The binder covered a patch on a DksA C4-type domain-containing protein from Methylophaga, made of a loop, the short helical stretch that followed it and neighbouring strands. The patch offered leucine, valine and aromatic side chains to pack against, backbone groups for hydrogen bonds, and charges of both signs.

The target had this sequence: MKKSLESQIYLQCPLIFRNKNAGLHVNLMQFGFDCGEGWFEILENLFLNIEAYSRQLLEQGRSIDKLPSAAQVKEKWGTLCVYIDNTDEHIETLIQAAGGRSCVTCEICGNPGKIIIESYYRVRCGICRNL

The starting design was a helical minibinder of 91 residues: RRHEGAEEIHERVQEVYAEHEDEYKAGNLSEEAKAQLAEIMQILLDLADEYGVSSEIRGQFPDLSSQNFLRIALIMDVDDIERMLETLAQQ

This is the structural model for those sequences.
Amino acid sequence: MKKSLESQIYLQCPLIFRNKNAGLHVNLMQFGFDCGEGWFEILENLFLNIEAYSRQLLEQGRSIDKLPSAAQVKEKWGTLCVYIDNTDEHIETLIQAAGGRSCVTCEICGNPGKIIIESYYRVRCGICRNL
Amino acid sequence: RRHEGAEEIHERVQEVYAEHEDEYKAGNLSEEAKAQLAEIMQILLDLADEYGVSSEIRGQFPDLSSQNFLRIALIMDVDDIERMLETLAQQ
Repeated sequence: MKKSLESQIYLQCPLIFRNKNAGLHVNLMQFGFDCGEGWFEILENLFLNIEAYSRQLLEQGRSIDKLPSAAQVKEKWGTLCVYIDNTDEHIETLIQAAGGRSCVTCEICGNPGKIIIESYYRVRCGICRNL
Repeated sequence: RRHEGAEEIHERVQEVYAEHEDEYKAGNLSEEAKAQLAEIMQILLDLADEYGVSSEIRGQFPDLSSQNFLRIALIMDVDDIERMLETLAQQ
């Protein structure tokens, strides 16, 4: 995804992206959001919710090292995949909801119900399943 | 040849996890598991040489921490391995 869009989310979510520059032995975030810009709003909403949750955990005494930390963001087989270190059931529920929204949102432009018309063979032929 | 190397890395990582899952979750990998991970890292370095980035990979994983290497390797699929190497080659 474009660096300027990624930076908007990084600026808003300093806790969950605190390790984004830590190198490959820590996570894969140096490669950014490996998906189309049409999912920007889905990702922004997801990470704002995880960031707010992480602030609550910090206020409740959770050490910074045990807070949620982004490990990878990518498209896989037409679905948004998000990996978080120090995850829990609440975070995984938010991730599944974002994944569900991604399946009905054009990865290129973000329009609902239009994503198939110009690239219908990508969704329709199950390219991720047969390639 | 690139796809074969990345596929082998992915398959072997899954096999190590399947055989040593309890050790991994306990943070106490056996010497056998560590030896298997070292073999996988050598395959990765051989593949990275084809992209001209073996030194970059060595810089990221200087001690080949078996625990940390397995943690990162477990989230990577075949395409992620190749994309990582291609991205490093563009730097």

Every structure and binding outcome described here was computed, and none was measured.

At the start, binder Q60 hydrogen-bonded to the backbone of target L24, while binder F61, I72, M84 and L88 packed along the target loop at L24 to N27. Binder I75 and M76 lay against target L28. Salt bridges joined binder R71 to target D85, binder R83 to target D34, and binder D77 and D80 to target K74. Each candidate was made by changing the best design so far, the incumbent, and was compared with it.

The first candidate changed Q to R at position 60 and D to Q at position 77, and predicted binding fell sharply. The complex could not be modelled reliably. Binder D77, in the loop between the fourth and fifth helices, had paired with target K74 and K76. A neutral glutamine could not form those salt bridges, although the arginine replacing Q60 may also have contributed.

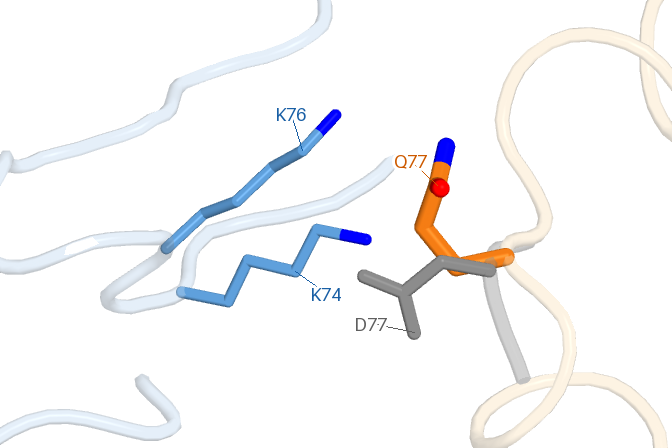
D to Q at binder position 77 beside target K74 and K76, with the old side chain gray, the new one orange and target residues blue, as in the other close-ups. Throughout, dashed lines are the polar contacts of just the one model drawn; the text counts only contacts that most of the models share.

For R to Y at position 71 with M to L at position 84, the prediction was weaker binding. In the fourth helix, tyrosine packed against target A71 and D85 and hydrogen-bonded to D85, but it lacked arginine's salt bridge and its bond to the target V26 backbone. Leucine met target L24 just as methionine had, so the lost arginine seemed the likelier cause.

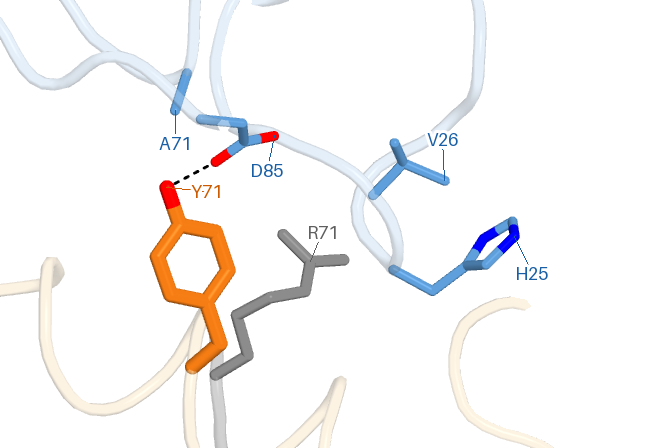
R to Y at binder position 71, with target H25, V26, A71 and D85.

Changing F to W at position 61 improved predicted affinity. Phenylalanine in the third helix had touched target L24 and H25, whereas tryptophan rested on H25 alone, and binder R71 gained packing against target D85. The broader ring may have suited the histidine, though the contacts did not clearly account for the gain. This candidate became the incumbent.

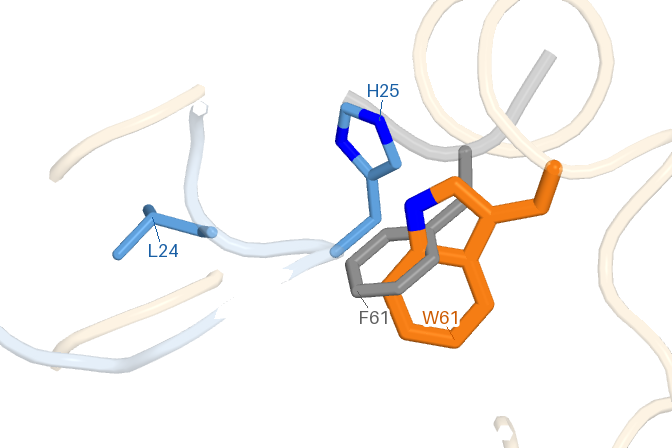
F to W at binder position 61, with target L24 and H25.

With I to E at position 72 and I to L at position 75, the binder was expected to bind far worse, and its placement became uncertain. Both isoleucines belonged to the fourth helix. I72 had covered target H25 and V26, while I75 had fitted against target L28, A71 and Y83 and made a backbone hydrogen bond to target K74. Burying a carboxylate is costly, but the altered branching at position 75 could also have mattered.

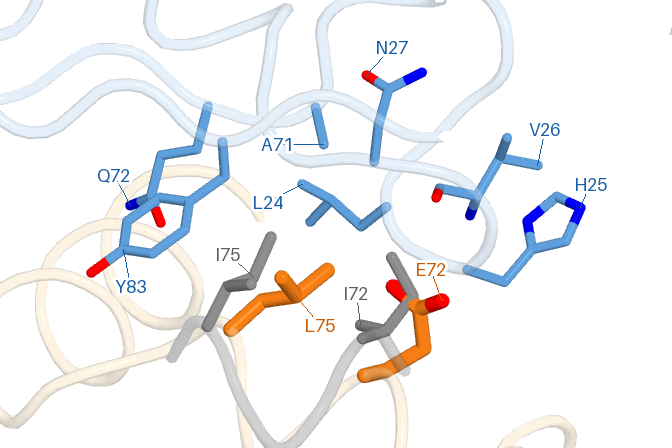
I to L at binder position 75 and I to E at 72, with target L24, H25, V26, N27, A71, Q72 and Y83.

Changing L to I at position 64 and R to M at position 83 greatly weakened predicted binding, leaving no trustworthy model of the complex. Binder L64, in a loop, had only grazed target H25. R83, in the fifth helix, had lain against target F31 and paired with target D34. Methionine offered a long chain without the charge, a plausible source of the loss.

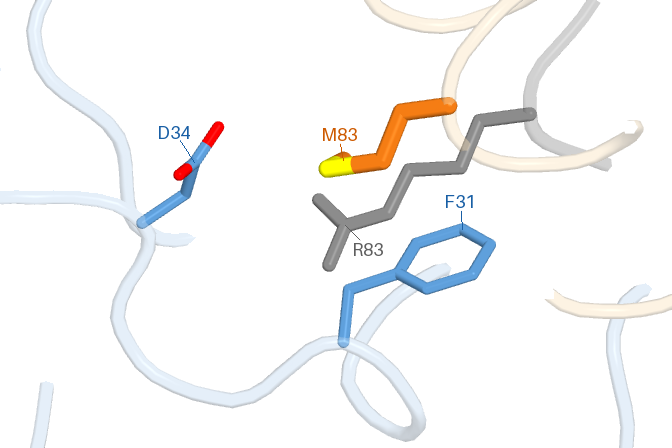
R to M at binder position 83, with target F31 and D34.

Computed binding decreased with R to K at position 71 and I to W at position 72. Lysine still touched target D85 but made neither the salt bridge nor the bond to the target V26 backbone, suggesting that arginine's branched tip mattered as well as its charge. Tryptophan kept the packing on target H25 and V26 and added a hydrogen bond to the target L24 backbone, and binder D80 gained contact with target L28. These additions apparently did not compensate.

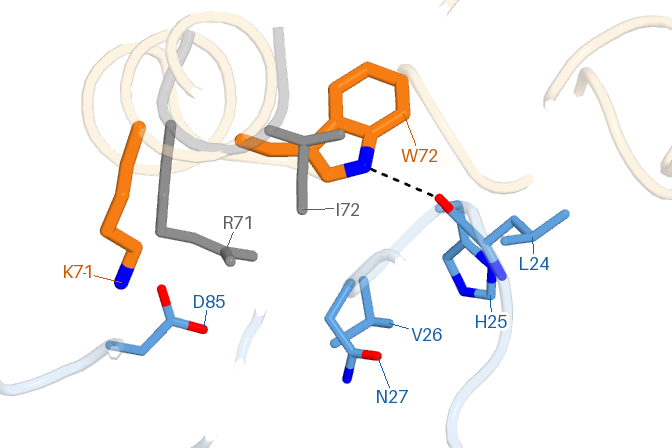
I to W at binder position 72 and R to K at 71, with target L24, H25, V26, N27 and D85.

For L to Y at position 64 with D to E at position 80, the forecast was much weaker binding, with no dependable arrangement of the two chains. From the fifth helix, binder D80 had hydrogen-bonded to target Q72 and paired with target K74. Glutamate kept the charge, but its extra methylene may have overshot these partners. Alternatively, tyrosine may have crowded the binder loop near target H25.

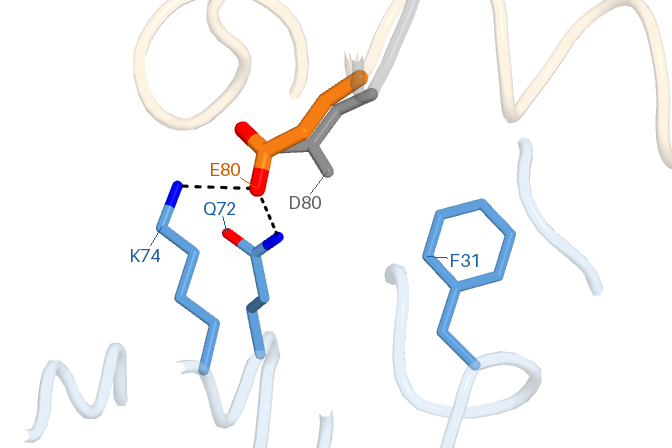
D to E at binder position 80, with target F31, Q72 and K74.

The combination of M to I at position 76 and D to K at position 77 cut predicted affinity severely, and the binder could not be placed with assurance. These loop neighbours had packed on target L28 and paired with target K74, respectively. Lysine would probably have repelled the target's lysine, while the shorter, branched isoleucine may not have reached the leucine.

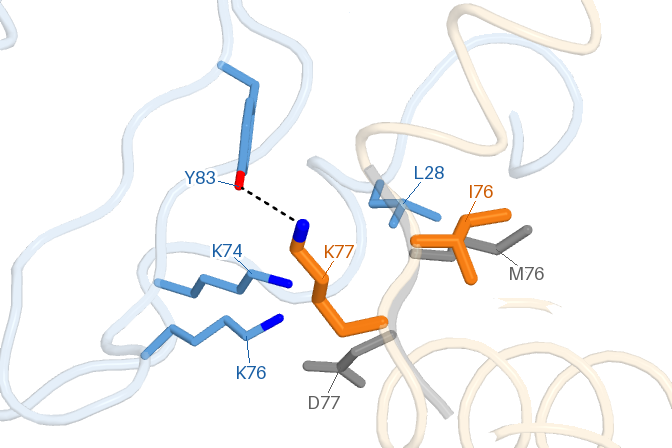
D to K at binder position 77 and M to I at 76, with target L28, K74, K76 and Y83.

After L to N at position 88 and Q to N at position 91, the binder was modelled as binding much less well. L88, in the fifth helix, had packed on target L24, which the polar asparagine merely brushed. The terminal residue lost its faint touch on target Q30, and binder W61 came off target H25. Losing hydrophobic cover over L24 probably loosened this side of the interface.

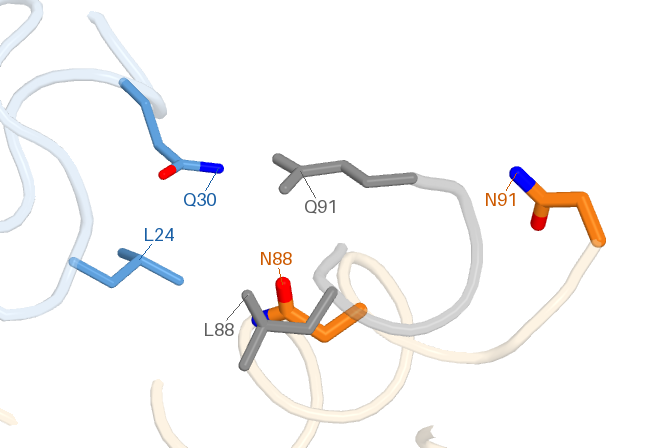
L to N at binder position 88 and Q to N at 91, with target L24 and Q30.

Changing M to F at position 76 and D to W at position 77 weakened predicted binding markedly. No credible complex emerged. Two rigid aromatic side chains now occupied the loop that had served target L28 and K74. Their bulk may have been hard to accommodate, and tryptophan had no charge with which to replace the salt bridge.

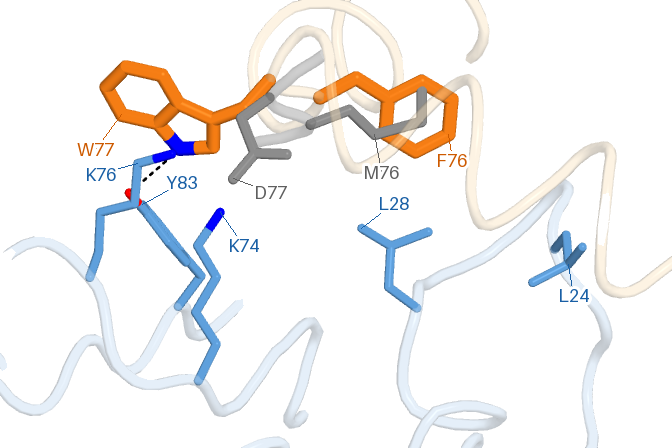
D to W at binder position 77 and M to F at 76, with target L24, L28, K74, K76 and Y83.

Predicted binding dropped steeply when M to I at position 76 was combined with R to M at position 83, and the binding geometry was unresolved. The pair altered the contact with target L28 and removed the charge facing target D34. Each change had already appeared in a poor candidate, but neither had been tried alone, so their shares remained unknown.

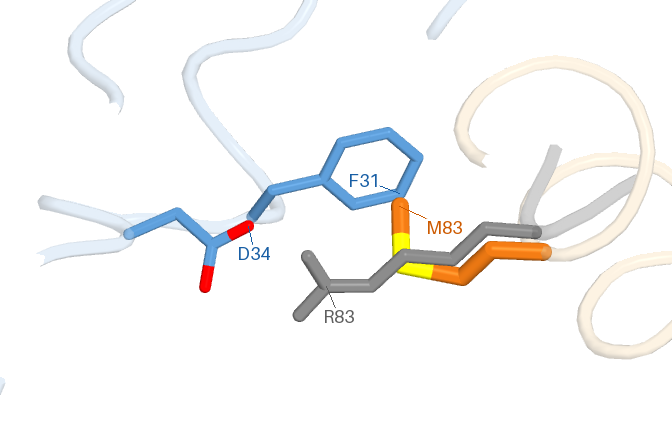
R to M at binder position 83, with the candidate laid onto the earlier design's pose beside target F31 and D34.

For R to K at position 71 with D to S at position 80, the calculation pointed to far weaker binding and gave no reliable placement. Lysine had earlier failed to reproduce arginine's bonds to target V26 and D85. Serine, short and neutral, could not form a salt bridge to target K74, so two polar anchors were probably compromised together.

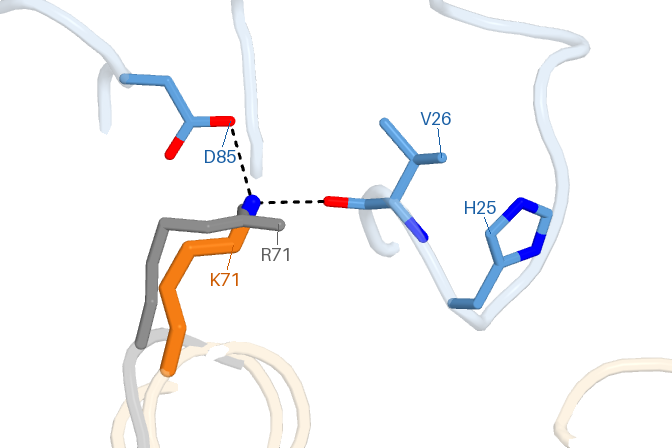
R to K at binder position 71, with target H25, V26 and D85.

The single change of D to E at position 77 greatly reduced predicted affinity. The incumbent's aspartate had paired with target K74, but the longer glutamate packed against and paired with target K76 instead. Binder W61 also lost target H25. Negative charge alone was therefore insufficient, and the position appeared to need aspartate's particular reach, consistent with the earlier candidates bearing glutamine, lysine or tryptophan there.

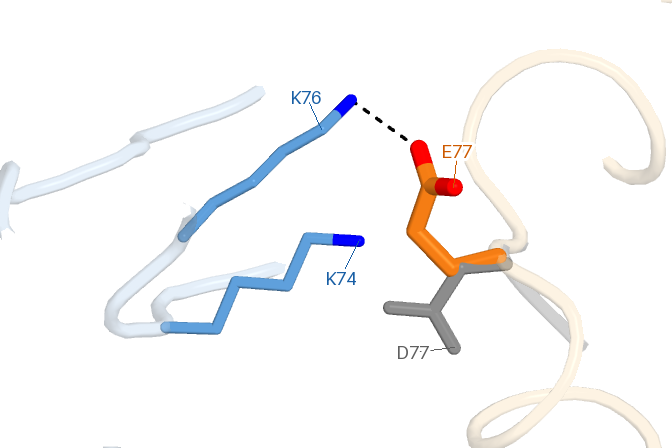
D to E at binder position 77, with target K74 and K76.

With Q to R at position 36 and Q to K at position 60, the binder was predicted to bind better. Position 36, in the second helix, had no lasting target contact with either residue. In the third helix, the incumbent's Q60 had only skimmed target H25, whereas lysine packed against it, perhaps through its long hydrocarbon stem. That was the visible gain, though an indirect effect of R36 remained possible. Both changes passed into the new incumbent.

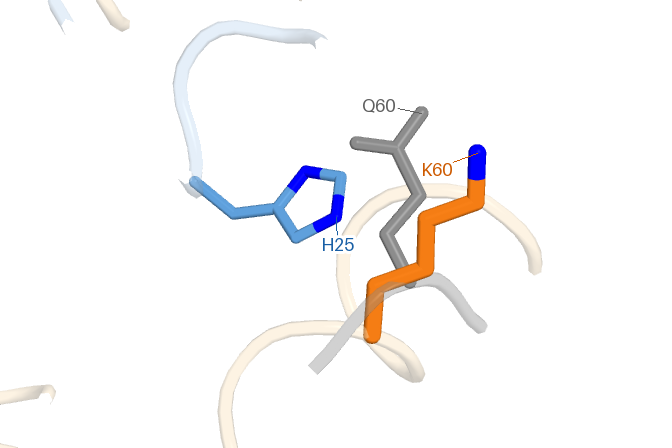
Q to K at binder position 60, with target H25.

Changing W to F at position 61 and D to N at position 63 left predicted binding about the same. Phenylalanine packed on target H25 as tryptophan had, and position 63, also in the third helix, stayed clear of the target. Either ring seemed adequate in this setting, which tempered the earlier case for tryptophan. The incumbent kept W61 and D63.

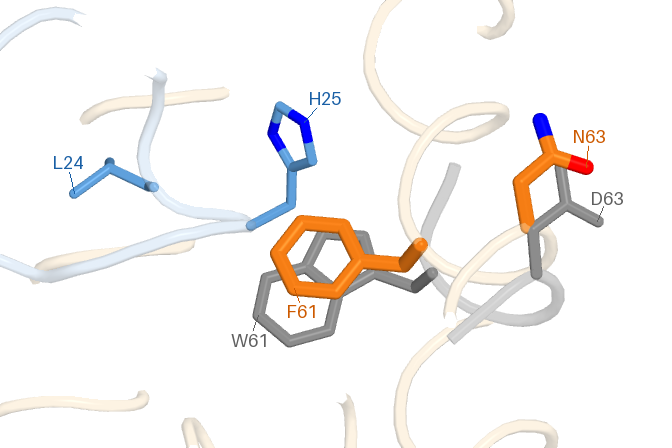
W to F at binder position 61 and D to N at 63, with target L24 and H25.

Predicted binding declined with R to E at position 2 and M to R at position 41. These positions, in the first and second helices, made no persistent target contact before or after, yet binder W61 lost its packing on target H25. The direct contacts did not explain this, and a shift within the binder's own helices was one possibility.

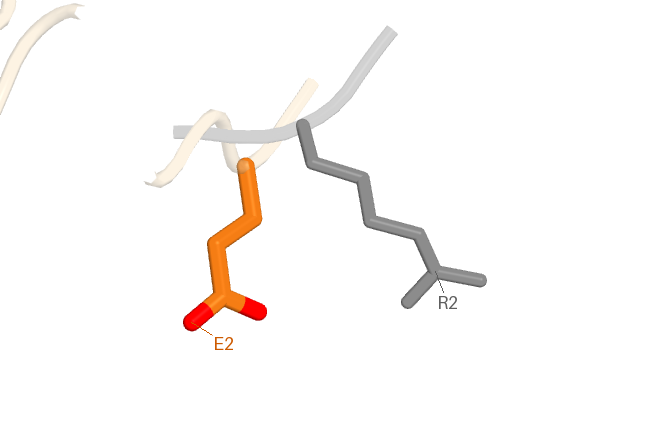
R to E at binder position 2, with no target residue near enough to be drawn.

For D to Y at position 80 alone, the prediction was a large loss of binding, and the complex could not be modelled convincingly. The aspartate had touched target L28 while bonding to target Q72 and K74. A bulky neutral ring probably neither fitted the space nor replaced the charge. Together with the glutamate and serine candidates, this suggested a need for a short acid.

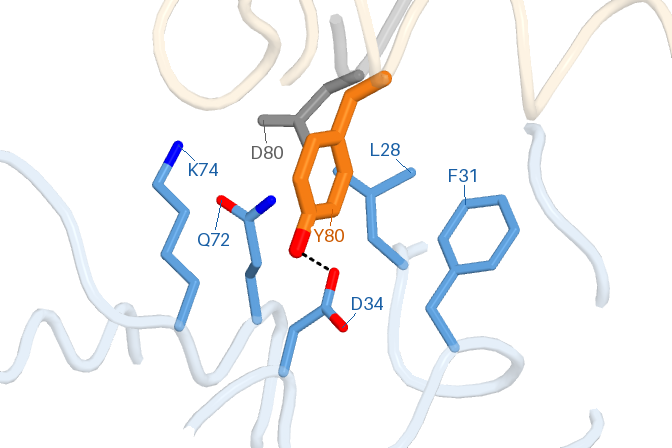
D to Y at binder position 80, with target L28, F31, D34, Q72 and K74.

Changing P to A at position 62 and I to L at position 72 raised predicted affinity. The incumbent's isoleucine had packed on target V26, N27 and L28, and leucine kept the latter two while exchanging V26 for H25. Position 62 remained out of contact, but alanine generally suits a helix better than proline and may have steadied the turn bearing binder K60 and W61. Either change could have helped, and both were carried forward in the new incumbent.

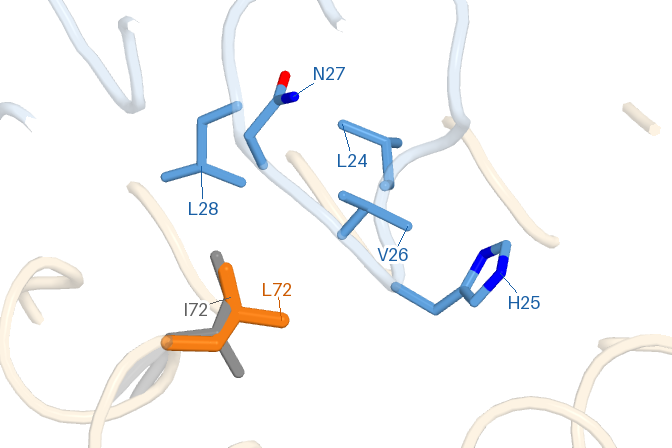
I to L at binder position 72, with target L24, H25, V26, N27 and L28.

With M to F at position 76 on its own, the binder was expected to bind much worse. Methionine had packed on target L28, whereas phenylalanine found no stable contact. Binder D80 gained contact with L28, but binder L72 lost target N27. As with the isoleucine candidates, a flexible, unbranched chain seemed better able to reach the leucine from this loop.

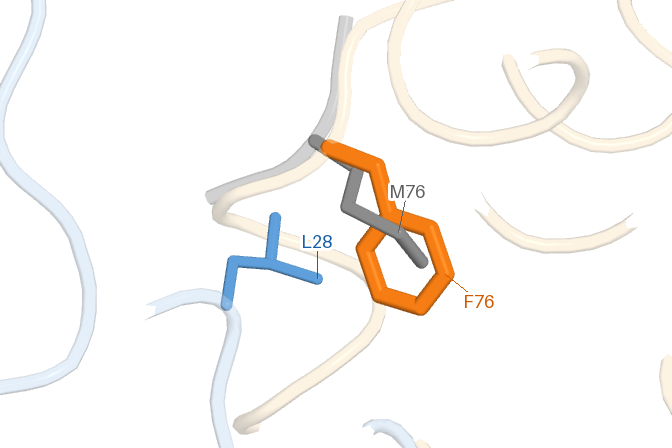
M to F at binder position 76, with target L28.

The best design overall was thus the incumbent carrying R36, K60, W61, A62 and L72. It was predicted to bind far better than the starting design, and its interface was modelled with confidence.

Its sequence was: RRHEGAEEIHERVQEVYAEHEDEYKAGNLSEEAKARLAEIMQILLDLADEYGVSSEIRGKWADLSSQNFLRLALIMDVDDIERMLETLAQQ

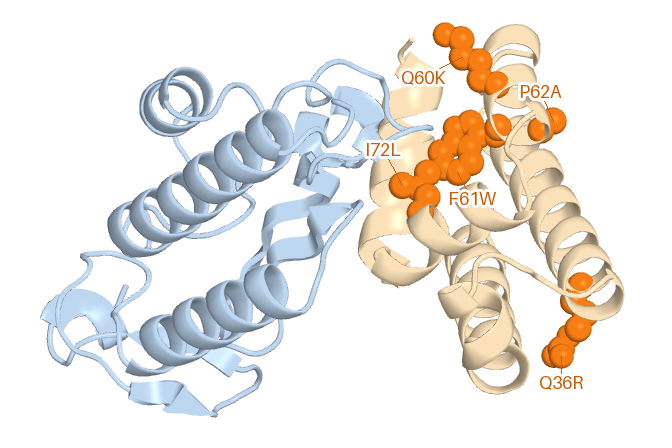
The whole final complex, with the target pale blue, the binder pale orange and the side chains that differ from the start as orange spheres.

The predictions favored a binder that covered the target's loop and L28 with close packing. That meant lysine at binder position 60 and an aromatic ring at 61 against target H25, leucine at 72 across target H25, N27 and L28, and flexible methionine at 76 on target L28. Binder I75 stayed against target L28, A71 and Y83, and binder M84, T87 and L88 covered target L24. Around this packing, the predictions favored charges of specific shape: aspartates at binder positions 77 and 80 for target K74, arginine at 71 for target D85 and the V26 backbone, and arginine at 83 for target F31 and D34.

The evidence was firmest at binder positions 76, 77 and 80, where single changes argued against phenylalanine, glutamate and tyrosine, respectively. Paired changes suggested also avoiding an acid at 72, a polar residue at 88 and the loss of either interface arginine. Above all, the predictions discouraged treating similar charges as interchangeable, since one extra methylene was enough to redirect a salt bridge on this surface.